# Designing a minibinder against a bacterial cytotoxin

The surface this binder covers has two parts: a stretch of strand near the target's N-terminus, and the helices that follow it. Arginines and lysines line the site, with hydrophobic side chains between them. The target is a bacterial cytotoxin, and the binder is a helical protein of 93 residues.

Target sequence: MQPLKIRIPKETRELIRKMHPVLKRKVRAGLDEIVNNPGVGNPLQAELMGLQSFQIGKFRIIYRIKSKVIEIVAIGPRRTIYEETLRLVQREERKEKERL

Starting binder: SLEELEDYLDQLLLFKELEEGFSKEKLKLLFRAMYFFASNPNASSSDAQKVAKSLGMSALTVALFKQVVSALRKFPPEEVQKLIDKFEKEYLQ

This is the structural model for those sequences.
Amino acid sequence: MQPLKIRIPKETRELIRKMHPVLKRKVRAGLDEIVNNPGVGNPLQAELMGLQSFQIGKFRIIYRIKSKVIEIVAIGPRRTIYEETLRLVQREERKEKERL
Amino acid sequence: SLEELEDYLDQLLLFKELEEGFSKEKLKLLFRAMYFFASNPNASSSDAQKVAKSLGMSALTVALFKQVVSALRKFPPEEVQKLIDKFEKEYLQ
């Protein structure tokens, strides 16, 4: 089976570059696991339904699969990632409604 | 657009930077490979696959490399060369 394409937004790419080397290696390994098995994450609930969360210690990779692309939505500490992801998703939904 | 190409290239370079066994020498070879494909529009996608494997890229990085090669060919070669030169100076200087 061909691997899915992956997309990491520019801001998230810069965040990864600034991480401690140990965390960078764990993030890379997590991205590899997600690509090899896109269903590996835990499904999120409620307003974040459709997104998946992959655990890396105290950090999470939030992603979704859309049109055969694995889209990284957010990466961050467990304690703040839910609120950050919610804010990003609500911003996306507002922009989409404004195009109608 | 050239912005989309820059995005693809920056993403590829991030993943290459994160690979085990990353080195400046492997990065130089990556830029030389990109110069090769920008200068040789007749080189095949199987050539891109072979080059990526010889550079020790993981499957994910190979897919990203092929994406960049495909995108490079949609632009005038002189603009592509300028972009590659810019990134090479940034990452090797």

All structures and binding effects here are computed predictions, and none is a measurement. Each round alters the best design so far and is judged against it.

## Round 1: Leu18Ile

What happens when a leucine in the loop after the binder's first helix becomes isoleucine?

Result: The design ranks higher and becomes the best so far. Leu18 lies against target Ile16, Lys24 and Arg28. Ile18 trades Ile16 for Arg25, while binder Phe15 picks up Ile16. Branching nearer the backbone may suit the hydrocarbon stems of these basic residues.

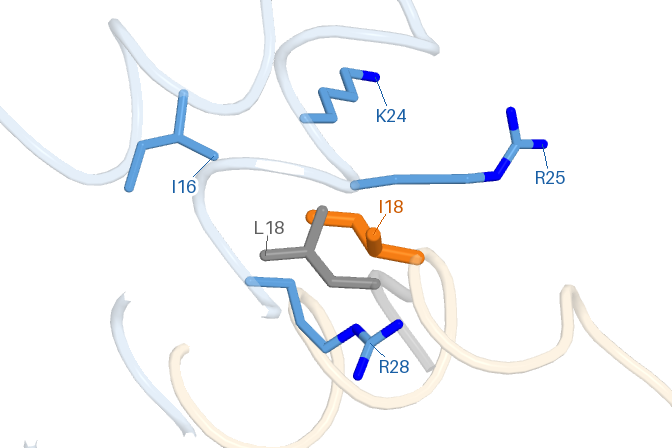
Leu18Ile, with the old side chain gray, the new one orange, and target Ile16, Lys24, Arg25 and Arg28 blue. Only one of the repeated predictions is pictured each time, with dashes for its possible hydrogen bonds; the text goes by what most predictions agree on, which may be fewer bonds.

## Round 2: Leu14Gln

Can this position in the binder's first helix take a polar amide?

Result: It ranks far lower. Leu14 rests on target Arg13 and Arg17, and with glutamine no reliable binding pose emerges. The arginine stems probably need a nonpolar partner.

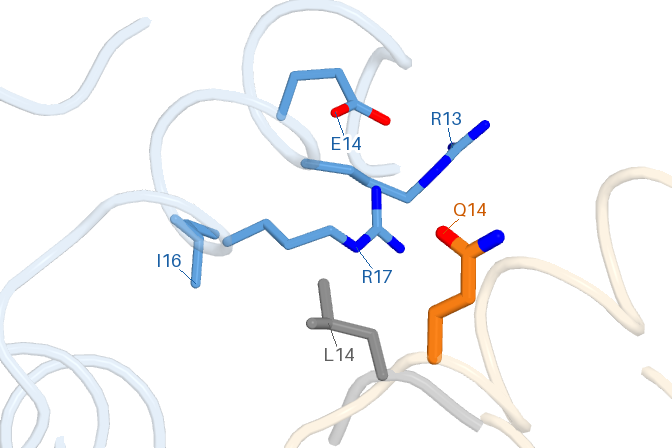
Leu14Gln overlaid on the earlier pose, near target Arg13, Glu14, Ile16 and Arg17.

## Round 3: Asp10Glu

What does a longer acid do in the first helix?

Result: The ranking falls sharply. Asp10 forms salt bridges with target Arg13 and Arg17, but Glu10 keeps only the first, and several neighboring contacts go too. In this setting, the extra carbon seems to misplace the charge.

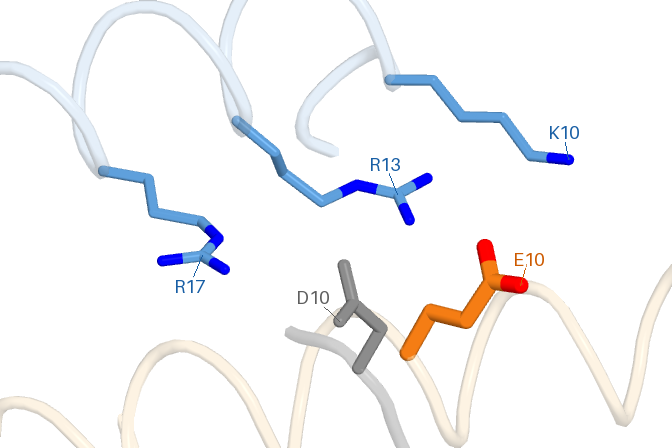
Asp10Glu beside target Lys10, Arg13 and Arg17.

## Round 4: Ser58Leu

How does leucine fare in the loop before the binder's fourth helix?

Result: This version ranks worse. Ser58 hydrogen-bonds to target Asp32, whereas leucine only grazes target Arg28. Binder Ala59 also loses its backbone bond to Asp32, so the acid likely misses its polar partners.

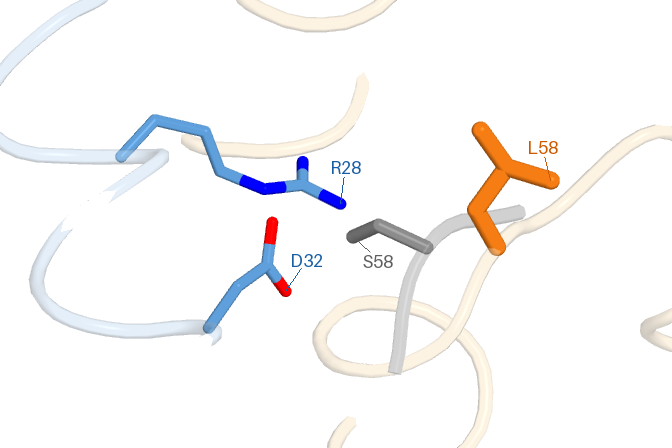
Ser58Leu with target Arg28 and Asp32.

## Round 5: Leu14Glu

How does a negative charge do at position 14?

Result: The design ranks far worse. Leucine's packing on target Arg13 and Arg17 gives way to an uncertain pose. An acid can pair with arginine, but covering the stems apparently matters more here.

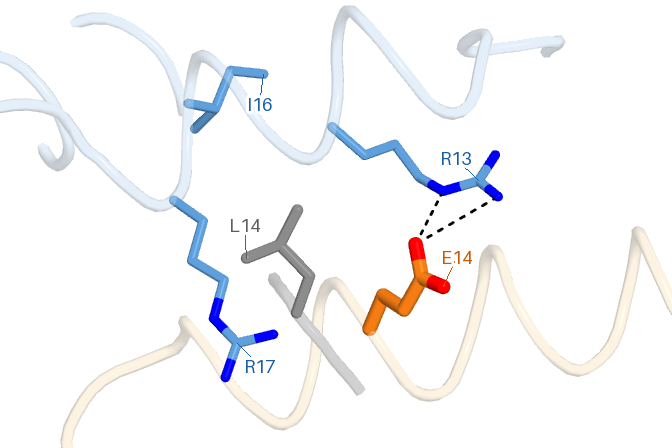
Leu14Glu near target Arg13, Ile16 and Arg17.

## Round 6: Ile18Val

What if loop residue 18 is one carbon smaller?

Result: Valine ranks better and is carried forward. It keeps isoleucine's contacts with target Lys24 and Arg25 and swaps packing on Arg28 for Pro21. Binder Phe15 now reaches target Lys24 and Val27, suggesting that the smaller residue lets its neighbor settle in.

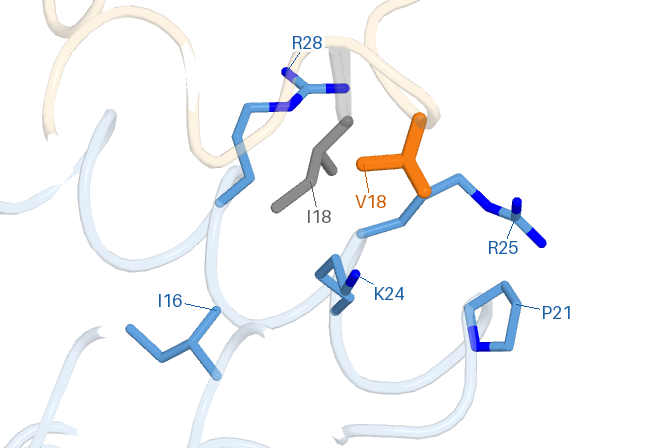
Ile18Val among target Ile16, Pro21, Lys24, Arg25 and Arg28.

## Round 7: Leu14Phe

Does an aromatic ring suit position 14?

Result: It ranks much lower. Leu14 now fits against target Arg13, Ile16 and Arg17, while the phenylalanine variant has no dependable pose. Given the glutamine and glutamate results, this spot seems to need leucine's shape as well as its hydrophobicity.

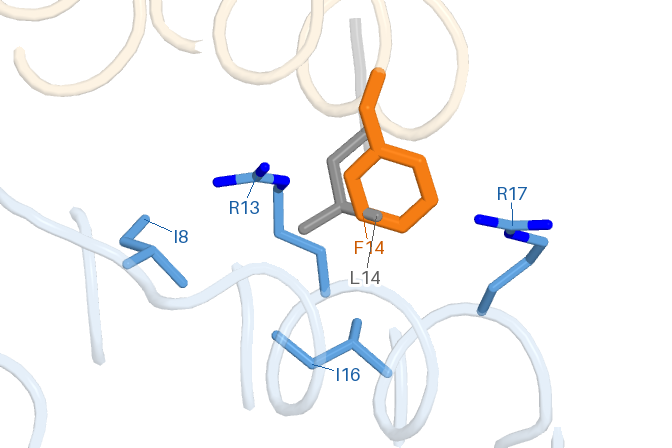
Leu14Phe with target Ile8, Arg13, Ile16 and Arg17.

## Round 8: Glu17Trp

What comes of putting tryptophan in the loop after the first helix?

Result: The variant ranks far worse. Binder Glu17 forms a salt bridge with target Lys24, and tryptophan finds no lasting contact in its place. Binder Phe15 and Val18 each lose a contact too, so the charge pair may steady this region.

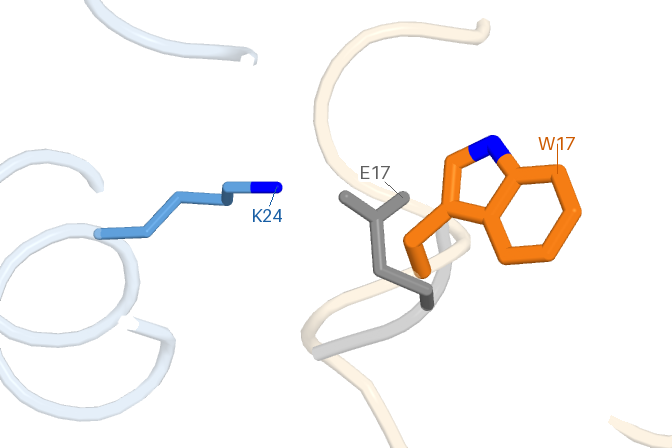
Glu17Trp beside target Lys24.

## Round 9: Leu60Phe

How does a larger hydrophobic residue fare in the fourth helix?

Result: The ranking drops steeply. Phe60 keeps leucine's contacts with target Ile6, Leu31 and Asp32 and adds Val35, but binder Ala59 loses its backbone bond to Asp32. The ring may crowd the site, though the contacts alone hardly explain so large a fall.

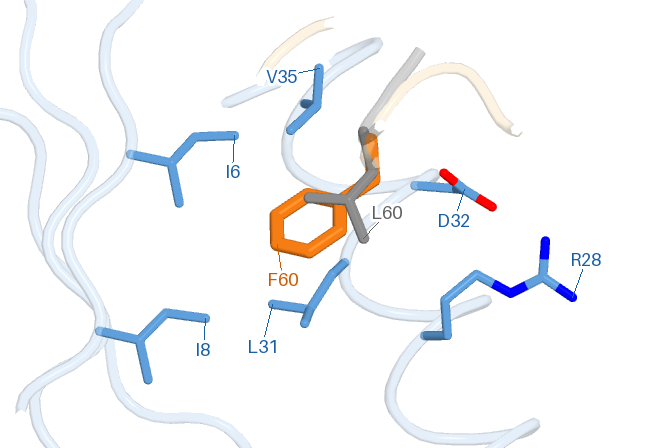
Leu60Phe among target Ile6, Ile8, Arg28, Leu31, Asp32 and Val35.

## Round 10: Asp7Glu, Leu60Ile, Gln67Asn and Ile84Leu

What do four conservative changes across three helices add up to?

Result: Together they rank lower. Glu7 loses aspartate's salt bridge and merely brushes target Arg13. Ile60 shifts its packing from target Asp32 to Val35. Asn67 keeps glutamine's bond to the target Ile6 backbone but leaves Lys5. Residue 84 has no stable target contact either way. No single change can be blamed.

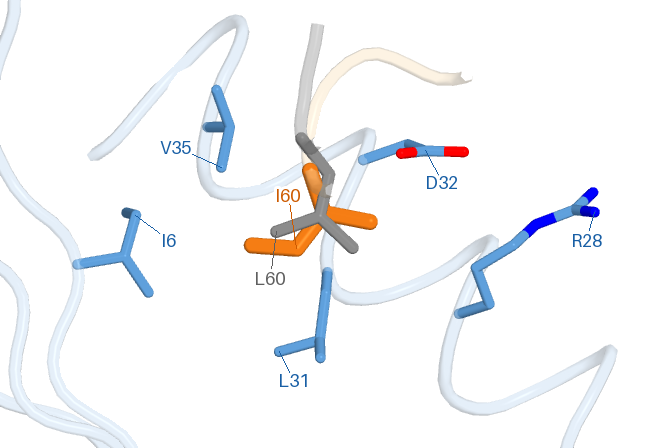
Leu60Ile with target Ile6, Arg28, Leu31, Asp32 and Val35.

## Round 11: Gln11Arg

What does a positive charge do in the first helix?

Result: Arginine ranks far lower. Gln11 packs against target Ile8 and Arg13, hydrogen-bonding to the backbone of the first and to the second. The variant cannot be placed with confidence, plausibly because a long cation clashes with Arg13.

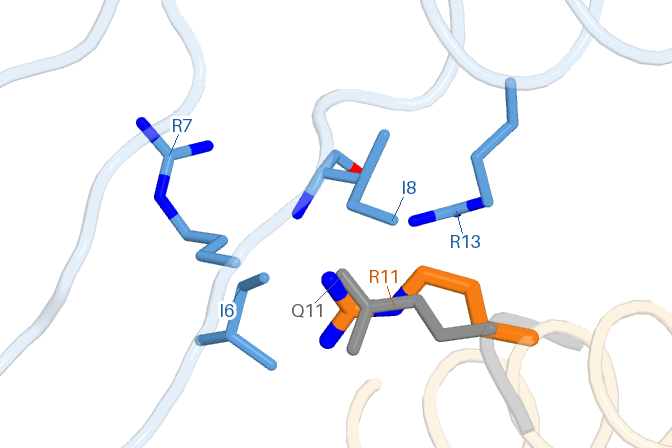
Gln11Arg overlaid on the earlier pose, near target Ile6, Arg7, Ile8 and Arg13.

## Round 12: Asp7Trp, Asp10Glu, Gln11Ile and Ala59His

How do three changes in the first helix combine with one in the fourth?

Result: The combination ranks much worse. Trp7 leans on target Arg7 and Arg13 in place of a salt bridge, and Glu10 drops target Arg17. Ile11 keeps glutamine's packing without its hydrogen bonds. His59 touches target Asn36, while binder residues 58 and 59 both lose their bonds to target Asp32. The combined loss of polar contacts is a likely cause.

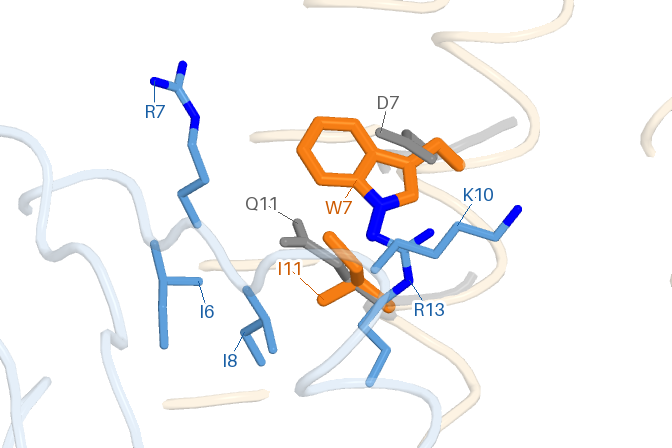
Gln11Ile and Asp7Trp with target Ile6, Arg7, Ile8, Lys10 and Arg13.

## Round 13: Asp10Glu, Ala59Pro, Leu60Val and Ala63Leu

And one change in the first helix with three in the fourth?

Result: This set ranks higher, and all four changes are kept. Ala63 hardly reaches target Leu4 and Val35, whereas Leu63 spans Pro3 through Ile6 as well as Val35. Val60 retains leucine's contacts and adds target Arg28 and Val35. Pro59 exchanges a backbone bond to target Asp32 for packing on Asp32 and Asn36.

Glu10 holds both target Arg13 and Arg17 this time, so its effect appears to depend on context. Fuller hydrophobic packing may explain the gain, but no change is isolated.

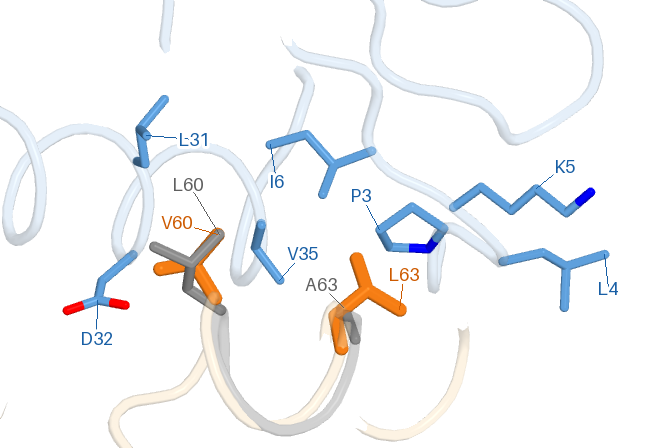
Leu60Val and Ala63Leu against target Pro3, Leu4, Lys5, Ile6, Leu31, Asp32 and Val35.

## Round 14: Gln67Asn

What does shortening this fourth-helix amide do by itself?

Result: The design ranks far lower. Gln67 lies against target Lys5 and Ile6 and hydrogen-bonds to the Ile6 backbone. Asn67 holds none of these. It does make that bond in round 10, so its shorter reach seems unreliable rather than always insufficient.

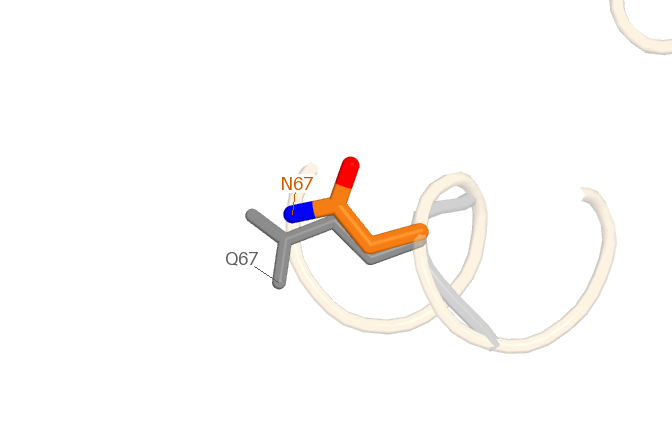
Gln67Asn, with the old binder overlaid on the new pose and no target residue close enough to draw.

## Round 15: Gln11Ile

How does isoleucine alone fare at position 11?

Result: It ranks about level, and Gln11 stays. Isoleucine gives up glutamine's contacts with target Ile8 and packs on Arg13 and Ile16. Binder Tyr8 takes over the bond to the Ile8 backbone and binder Asp7 gains target Arg17, perhaps offsetting contacts lost by binder Glu10 and Leu14.

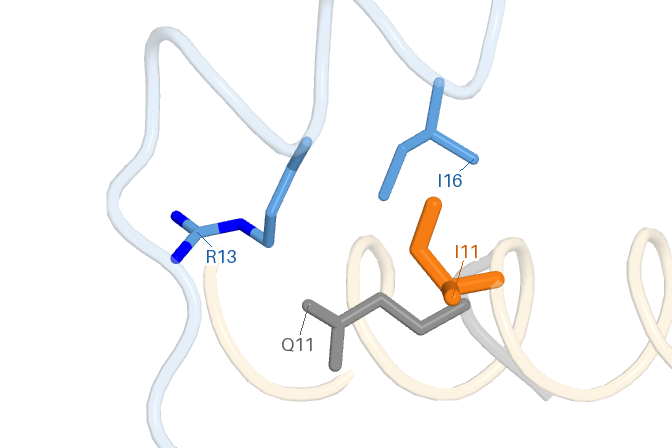
Gln11Ile near target Arg13 and Ile16, with the old binder overlaid on the new pose.

## Round 16: Glu10Asp, Leu14Asn, Glu17Lys and Leu63Phe

What follows from a shorter acid, an amide, a charge reversal and a ring together?

Result: They rank far worse. Asp10 loses target Arg17. Asn14 replaces packing on target Ile8, Arg13 and Ile16 with a hydrogen bond to Arg17. Lys17 forfeits the salt bridge to target Lys24, and Phe63 no longer touches target Pro3. Earlier rounds make positions 14 and 17 suspects, without settling the cause.

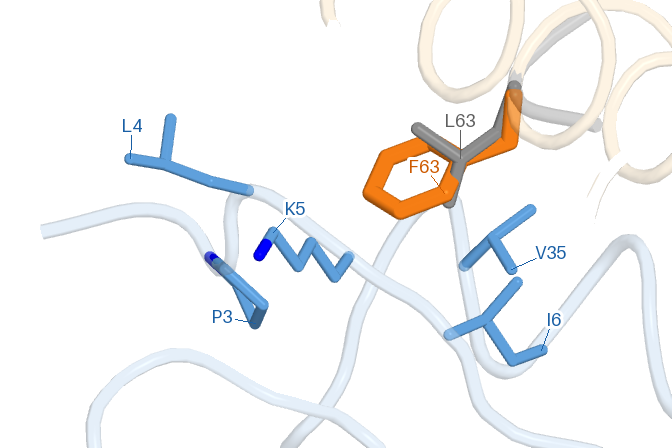
Leu63Phe with target Pro3, Leu4, Lys5, Ile6 and Val35.

## Round 17: Val62Thr

What happens when a methyl becomes a hydroxyl in the fourth helix?

Result: Threonine ranks lower. Neither residue contacts the target consistently, yet binder Phe15 slips off target Ile16, Lys24 and Val27. The effect is presumably indirect, and local contacts do not explain it.

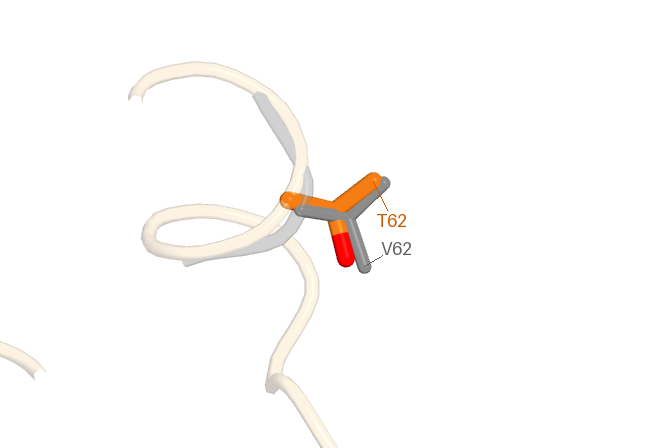
Val62Thr, with no target residue close enough to draw.

## What this target wants from a binder

The best design overall comes from round 13. It ranks far above the start, has a confidently predicted interface, and carries Asp10Glu, Leu18Val, Ala59Pro, Leu60Val and Ala63Leu.

Final binder: SLEELEDYLEQLLLFKEVEEGFSKEKLKLLFRAMYFFASNPNASSSDAQKVAKSLGMSPVTVLLFKQVVSALRKFPPEEVQKLIDKFEKEYLQ

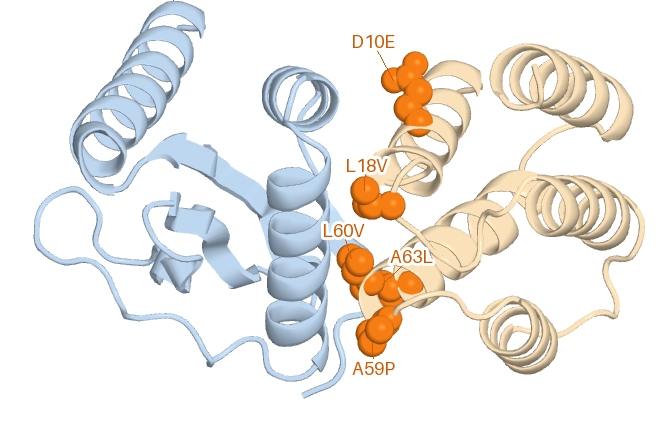
The final complex, with the target pale blue, the binder pale orange and side chains that differ from the start as orange spheres.

The predictions favor acids facing the target's basic residues: binder Asp7 by Arg13, an acid at 10 reaching both Arg13 and Arg17, and Glu17 by Lys24. Binder Glu19 also pairs with target Arg28, though it is never varied.

Among those charges, they favor well-fitted nonpolar side chains: binder Leu14, a small branched Val18, and the untested Phe15 between them. On the fourth helix, Pro59, Val60 and Leu63 are favored as a group, covering the target's strand and the helix around Val35. Binder Ser58 supplies a hydrogen bond to target Asp32, and Gln67 one to the target Ile6 backbone. Position 11 accepts glutamine or isoleucine.

The predictions argue against polar residues at binder position 14, aromatic rings at 14, 17 or 60, arginine at 11, leucine at 58, threonine at 62 and a shortened amide at 67.